# A nanobody against a bacterial KTSC domain

The target is a bacterial KTSC domain-containing protein, and the sequence here may be one domain of it. The binding site is a set of β-strands and their adjoining loops.

Target sequence: MDRYRNKSGNSGVSAYEIGSDNIIVLFRGNAKLYRYSFGGGAGSYHVENMKRFAINGNGLNAYINTHIKKLV

Starting nanobody (VHH): QVQLQESGGGLVQPGGSLRLSCAASGFNIGTYSIYWVRQAPEKGLEWVSTIKSNGKPAYYKDSVKGRFTVSRDNAKNTLYLQMNSLKPEDAAQYYCAALDEYFGTGASYRGQGTQVTVSS

Computed backbone of the complex, before any changes:
């Protein structure tokens, strides 16, 4: 997995793993991984956005809470 | 019922070795990716190692490459983390987490963890 840079300094995301049709996120709070895929409730639009936030190192956890949790 | 149970933690001197176990029940580990992660007060939560489903490679955090080896025993439905040349920086609560490779979106299963302490 790749380390999440955590530019804000207070993110609940520790690491991520990008696949062709998915992203896996490691959360600090529960030491659990979540996979979000094109075929899942999030869909390709949101999965691609999560990849961009993960690579940038800012806003991924907020994006998931705002847009993704209600879909999955 | 799906469960994971870590074991094999303990106190070891620097340079020593430990083997952690991750025993699974209620599912077959051969079709899952297994992630080792560790929680330490000063470093927070860190990814350590991944073994993908059967026949796929294992991956390691750079600082543990050459010292740690992950392996699978399908007959016992158990995963192992062999930790050699242990350093004080490796001291942490170690968790195994299992993620199904065949289902789309989903959360991992995770055990309660096992404590590794490195001191002279």
């Amino acid at each position: 997995m790749d380390r999440y840079r955590n530019k804000s300094g207070n993110s609940g995301v520790s690491a991520y793993e990008i696949g062709s049709d998915n992203i896996i996120v490691l959360f600090r709070g529960n030491a659990k991984l979540y996979r979000y895929s094109f075929g899942g409730g999030a869909g390709s639009y949101h999965v691609e956005n999560m990849k961009r936030f993960a690579i940038n190192g800012n806003g991924l956890n907020a994006y998931i809470n705002t847009h993704i949790k209600k879909l999955v | 019922q799906v469960q994971l149970q870590e074991s094999g933690g303990g106190l070891v001197q620097p340079g020593g070795s430990l083997r952690l176990s991750c025993a699974a029940s209620g599912f077959n580990i051969g079709t899952y990716s297994i992630y080792w992660v560790r929680q330490a007060p000063e470093k927070g939560l860190e990814w350590v190692s991944t073994i993908k489903s059967n026949g796929k490679p294992a991956y390691y955090k750079d600082s543990v490459k050459g010292r740690f080896t992950v392996s699978r025993d399908n007959a016992k439905n158990t995963l192992y983390l062999q930790m050699n040349s242990l350093k004080p920086e490796d001291a942490a609560q170690y968790y195994c987490a299992a993620l199904d490779e065949y289902f789309g979106t989903g959360a991992s299963y995770r055990g309660q963890g096992t404590q590794v302490t490195v001191s002279s």

Numbering is sequential along each chain and follows no antibody scheme. All structures, and the effect of every substitution, are computed rather than measured.

Initially, the binder's CDR3 runs along the target strand from Leu33 to Ser37, hydrogen bonding through its backbone. Binder Tyr35 and Lys52 engage target Glu17, while framework Val37, Leu45 and Trp47 cover a surface that includes target Met1 and Leu26. Each variant is built on the best binder so far, the incumbent, and compared with it.

## The sheet face and the paired strand

Leu99Trp greatly worsens predicted binding. Binder Leu99 rests against target Ile24 and Arg35, and with tryptophan there the complex has no reliable arrangement. The indole ring is probably too large for the space leucine fills.

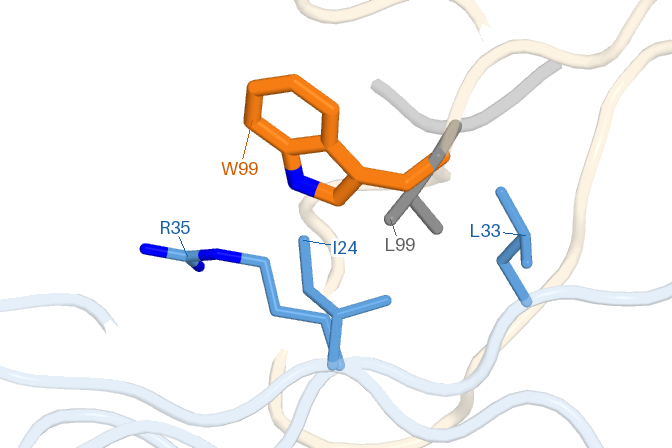
Leu99Trp beside target Ile24, Leu33 and Arg35, with the old side chain gray, the new one orange and target residues blue. In every panel, a dashed line is a polar contact in that particular model; some don't hold up in repeat predictions, and the text doesn't count them.

The computed effect of Asp100Asn + Ser108Tyr on binding is unfavorable. Binder Ser108 pairs its backbone with target Leu33, whereas tyrosine lies against target Ala31 and Lys32. Binder positions 100 and 106 lose their hydrogen bonds to target Arg35, as does binder Thr105 to target Ser37. The strand pairing appears to loosen, though either substitution could be responsible.

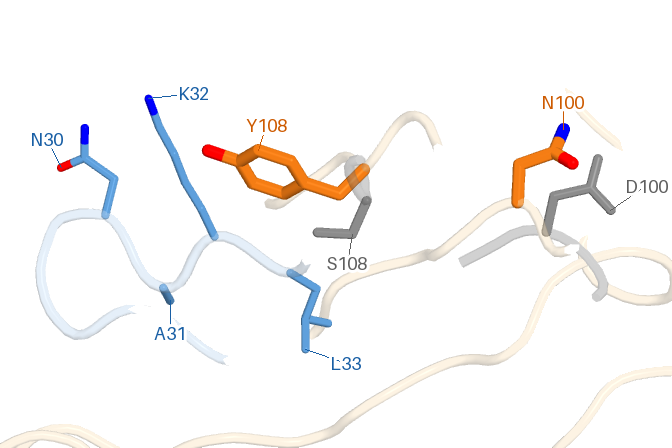
Ser108Tyr and Asp100Asn, with target Asn30, Ala31, Lys32 and Leu33.

With Glu101Trp + Thr105Asn + Ser108Phe, the binder is predicted to hold the target far less firmly. Binder Glu101 only grazes target Arg35, but the replaced threonine and serine hydrogen bond to target Ser37 and Leu33. Disturbing both ends of this stretch may be costly, although the new complex is too uncertain to show it.

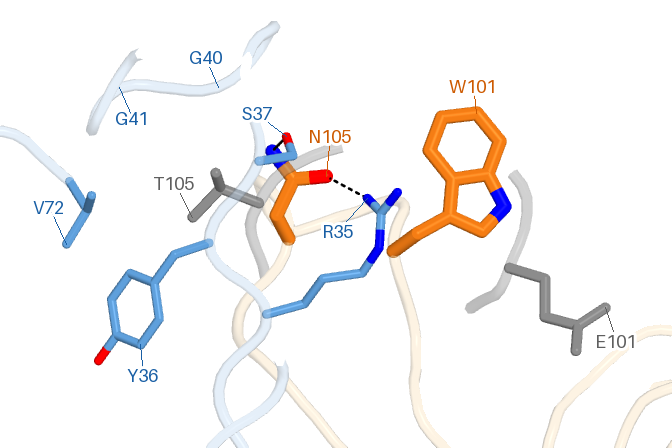
Thr105Asn and Glu101Trp near target Arg35, Tyr36, Ser37, Gly40, Gly41 and Val72.

Leu99Trp + Glu101Leu + Ser108Arg seems to hurt modelled binding badly. No dependable pose replaces the original contacts with target Ile24, Leu33 and Arg35. Because the tryptophan does this alone, little can be learned about its companions.

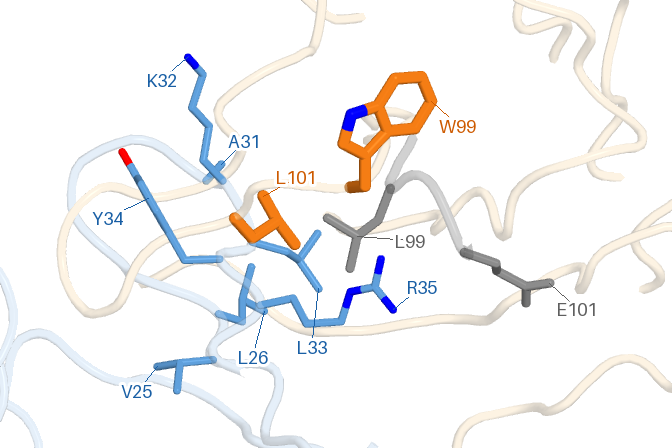
Leu99Trp and Glu101Leu laid onto the earlier design's pose, with target Val25, Leu26 and Ala31 through Arg35.

The predicted verdict on Leu99Trp + Gly104His is much weaker binding. Binder Gly104 only skims target Arg35 and Ser37, and the histidine cannot be placed with confidence. Crowding at binder position 99 would again be explanation enough.

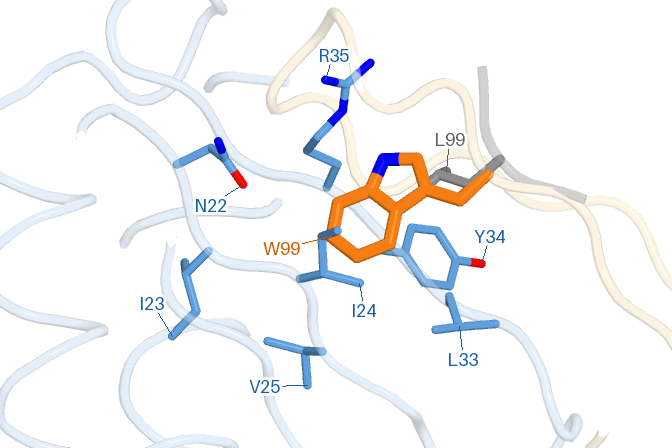
Leu99Trp overlaid on the earlier design's pose, among target Asn22 through Val25 and Leu33 through Arg35.

For Tyr35Ile + Phe103Thr + Ser108Ile, the expected effect on binding is strongly unfavorable. Binder Tyr35 lies against target Met1 and Leu33 and hydrogen bonds to target Glu17, a bond that isoleucine's side chain cannot make. The other replaced residues bond to target Arg35 and Leu33. With no credible pose, these possible losses cannot be separated.

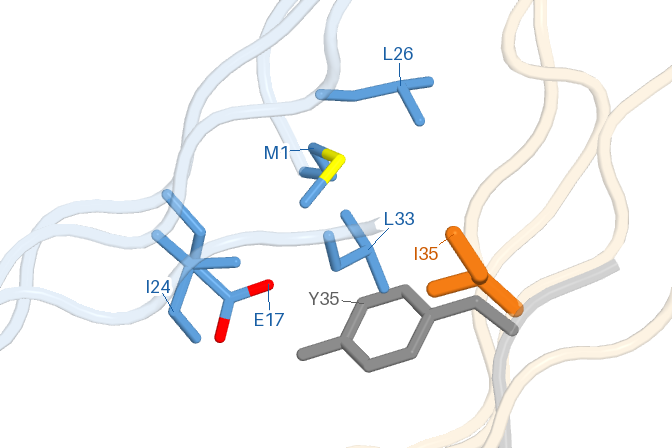
Tyr35Ile among target Met1, Glu17, Ile24, Leu26 and Leu33.

With Leu99Trp + Tyr102Asp, the modelled hold on the target is far weaker. Binder Tyr102 has no consistent target contact, so replacing the leucine beside target Ile24 is the likelier reason that the complex does not settle. The starting design remains the incumbent.

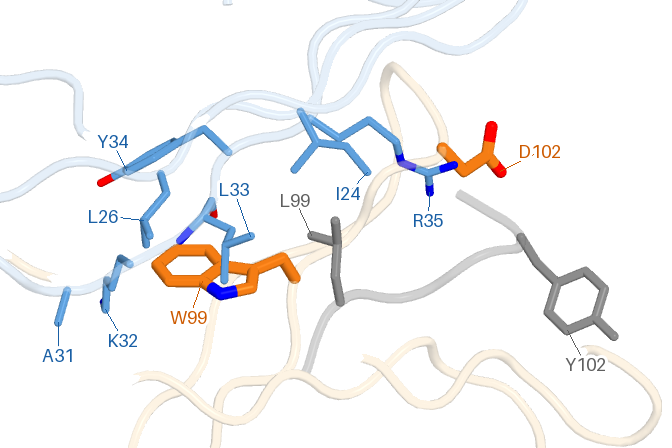
Leu99Trp and Tyr102Asp superposed on the earlier design's pose, with target Ile24, Leu26 and Ala31 through Arg35.

## The CDR3 turn and its flanks

Ala97Val + Asp100Pro + Gly104Pro seems to help predicted binding. Binder Val97 packs against target Leu33, which alanine scarcely reaches, and binder Pro100 keeps the backbone hydrogen bond to target Arg35. Binder Pro104 turns glycine's faint contact into a backbone hydrogen bond to target Ser37 and packing against target Gly39. Proline restricts the backbone and may hold the loop in a suitable shape, but no substitution can be credited individually. All three carry forward.

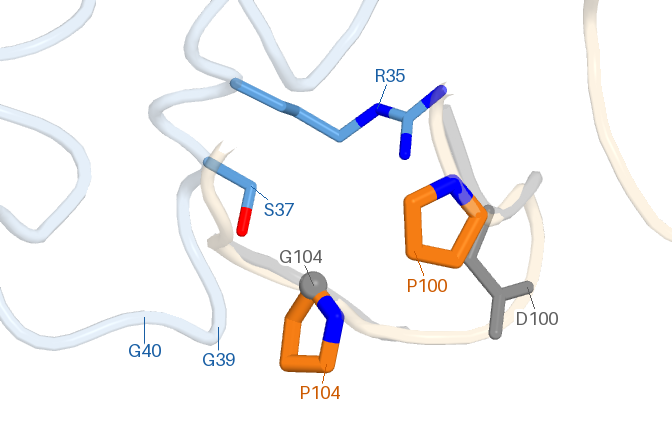
Gly104Pro and Asp100Pro beside target Arg35, Ser37, Gly39 and Gly40.

Tyr35Arg + Ala107Phe + Ser108Phe sharply worsens computed binding. It removes the tyrosine ring from target Met1 and Leu33, and introduces bulky rings where small residues meet target Tyr34 and Leu33. Arginine could in principle pair with target Glu17, but no trustworthy complex emerges to support that.

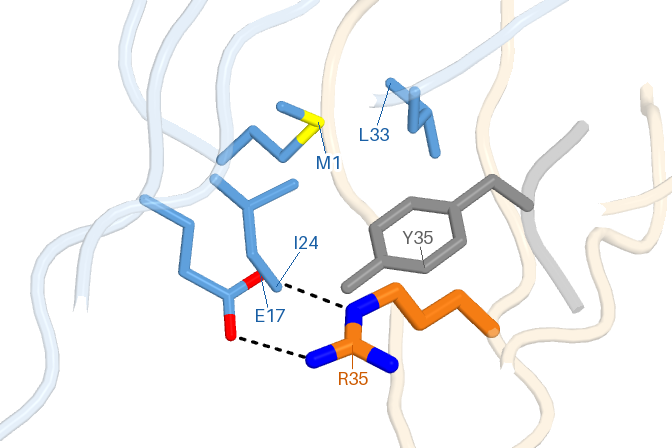
Tyr35Arg with target Met1, Glu17, Ile24 and Leu33.

The predicted effect of Pro104His + Ser108Glu on binding is highly unfavorable. Binder His104 gives up proline's contacts with target Ser37 and Gly39 and merely brushes target Arg35. Binder Glu108 leans on target Lys32 instead of pairing with target Leu33. Binder Gly106 also loses its backbone pairing, and framework Leu45 moves from target Leu26 toward Arg28 and Asn30, suggesting that the whole binder shifts.

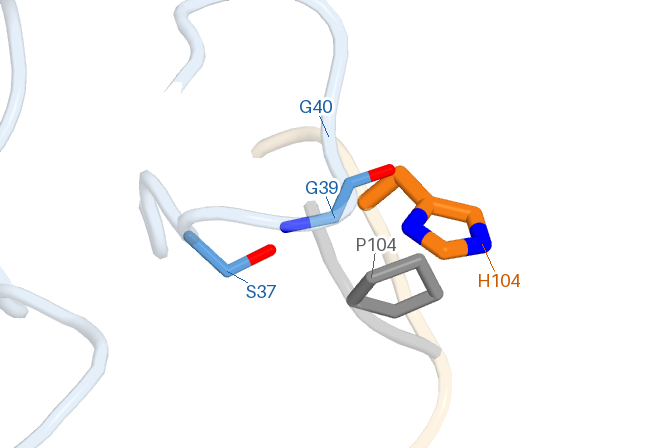
Pro104His near target Ser37, Gly39 and Gly40.

With Ala107Glu, the binder is expected to hold the target about as firmly as before. Glutamate keeps the packing against target Tyr34 and adds a salt bridge to target Lys32, while binder Thr105 loses its bond to the backbone of target Ser37. These changes may cancel, or the salt bridge may barely repay the cost of shedding water. The incumbent keeps alanine.

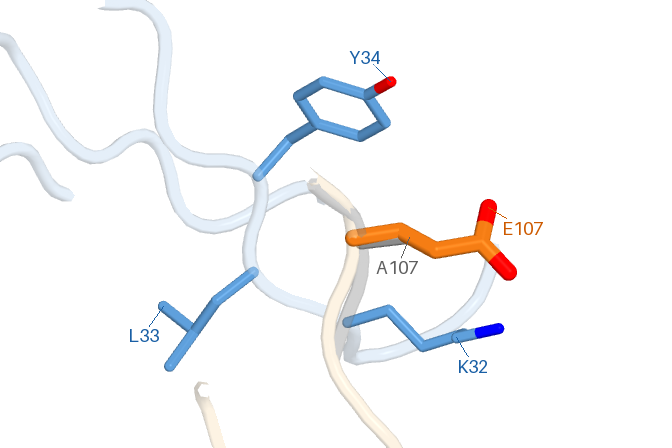
Ala107Glu beside target Lys32, Leu33 and Tyr34.

## The target's glycine-rich loop

Thr105Asp appears to help binding in the prediction. Threonine hydrogen bonds to the side chain and backbone of target Ser37. Aspartate keeps the backbone bond, reaches the backbone of target Gly41 and sits against target Gly40, which binder Pro104 now also contacts. Glycine-rich loops leave backbone amides accessible, which plausibly suits a carboxylate. This variant becomes the incumbent.

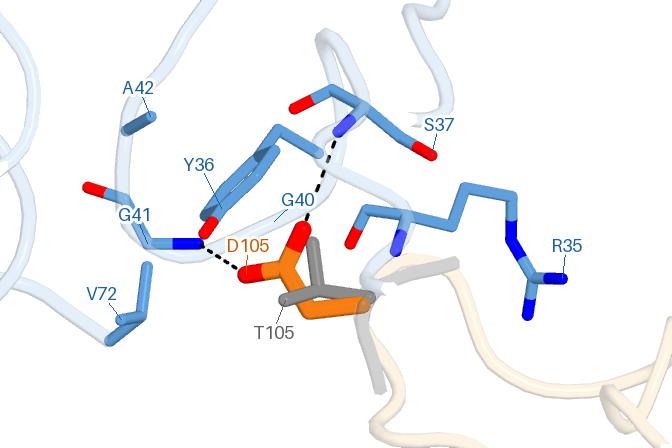
Thr105Asp with target Arg35 through Ser37, Gly40 through Ala42, and Val72.

The modelled verdict on Asp105Thr + Ala107Val is weaker binding. The restored threonine makes only glancing contact with target Arg35, Ser37, Gly40 and Gly41. Valine meets target Tyr34 as alanine does, and binder Leu99 gains contact with target Leu33. Losing the aspartate probably explains the decline, although valine may contribute.

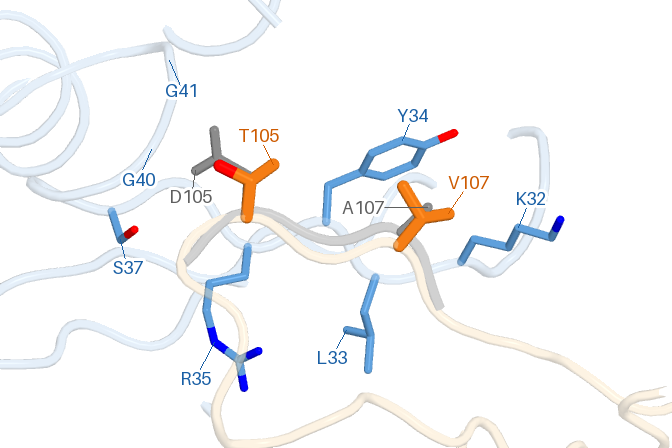
Asp105Thr and Ala107Val alongside target Lys32 through Arg35, Ser37, Gly40 and Gly41.

## Around target Leu33 and Arg35

For Tyr35Arg + Leu99His, the computed effect on binding is severely unfavorable. The original residues together cover target Met1, Ile24 and Leu33, and the variant has no convincing placement. More polar side chains probably suit this hydrophobic patch poorly, though neither substitution is tested alone.

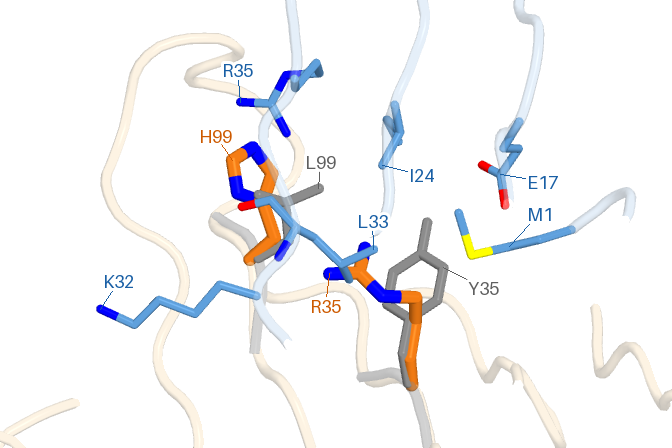
Tyr35Arg and Leu99His laid onto the earlier design's pose, with target Met1, Glu17, Ile24, Lys32, Leu33 and Arg35.

With Phe103Glu + Ser108Gln, the binder is predicted to hold the target less firmly. Despite its complementary charge, binder Glu103 hardly contacts target Arg35, and the backbone hydrogen bond there disappears. Binder Gln108 touches target Lys32 and still bonds to target Leu33, but without the backbone-to-backbone pairing. Binder Pro104 releases target Ser37 and Gly39, and framework Leu45 again leaves target Leu26.

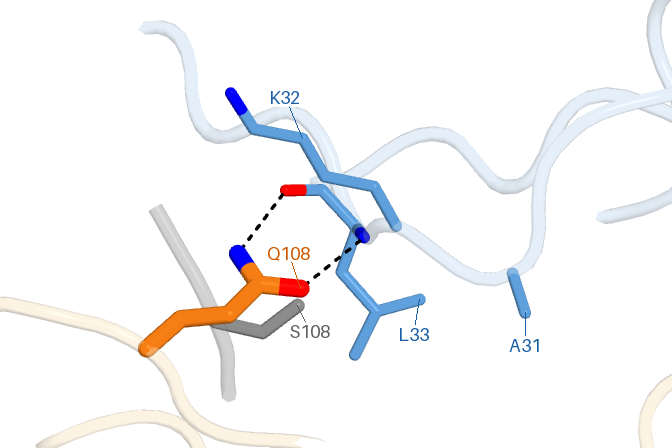
Ser108Gln, with the old binder laid onto the new pose, beside target Ala31, Lys32 and Leu33.

Phe103Leu + Gly106Ala seems to help computed binding. Both positions keep their backbone hydrogen bonds to target Arg35, while packing is lost between binder Tyr35 and target Glu17 and between binder Leu99 and target Arg35. The contacts do not explain the gain, although alanine may steady the backbone. Both substitutions carry forward.

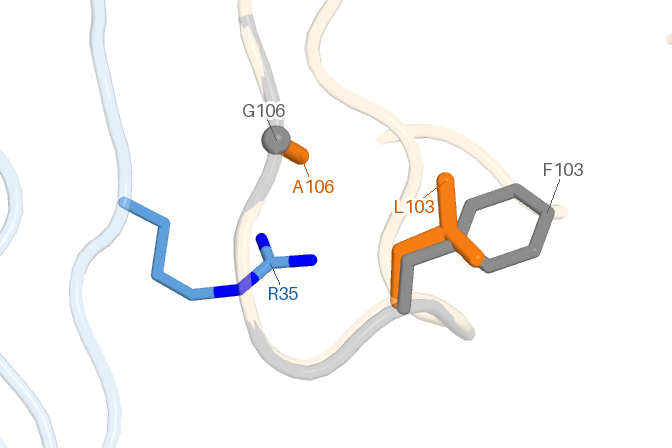
Gly106Ala and Phe103Leu with target Arg35.

## The whole interface

The best design carries Ala97Val + Asp100Pro + Phe103Leu + Gly104Pro + Thr105Asp + Gly106Ala. Its interface is modelled with confidence, and its predicted binding is far better than that of the starting nanobody.

Final sequence: QVQLQESGGGLVQPGGSLRLSCAASGFNIGTYSIYWVRQAPEKGLEWVSTIKSNGKPAYYKDSVKGRFTVSRDNAKNTLYLQMNSLKPEDAAQYYCVALPEYLPDAASYRGQGTQVTVSS

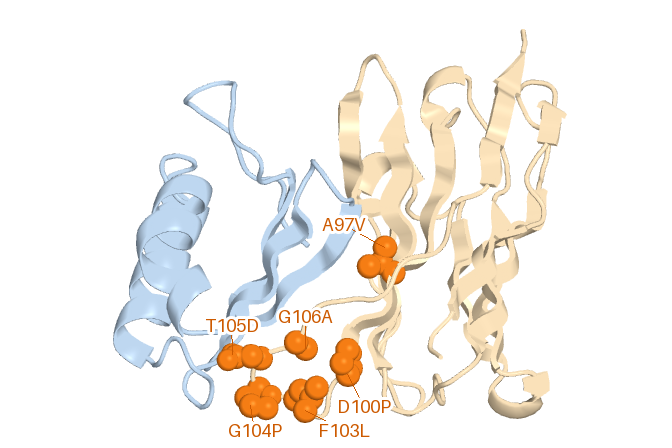
The final complex, with the target pale blue, the binder pale orange and side chains that differ from the start as orange spheres.

The predictions favor a CDR3 that follows target Leu33 through Ser37, bonding through its backbone at binder positions 100, 103, 104, 106 and 108. Aspartate at binder position 105, facing the glycine-rich loop, is the only gain traced to a single substitution. Binder Val97, Pro100 and Pro104 are favored as a group, and Leu103 and Ala106 as a pair, suggesting a preference for modest nonpolar side chains and a less flexible loop. Alanine suffices at binder position 107, where an added salt bridge brings no clear benefit.

On the sheet face, the predictions favor keeping the ring and hydroxyl of binder Tyr35 and the medium-sized hydrophobic side chain of binder Leu99. Binder Val37, Leu45, Trp47, Lys52 and Arg110 also support the interface, but alternatives to them are untested. The clearest thing to avoid is tryptophan at binder position 99. Replacing binder Tyr35 or enlarging binder Ser108 also accompanies weaker predicted binding every time, though always alongside other substitutions.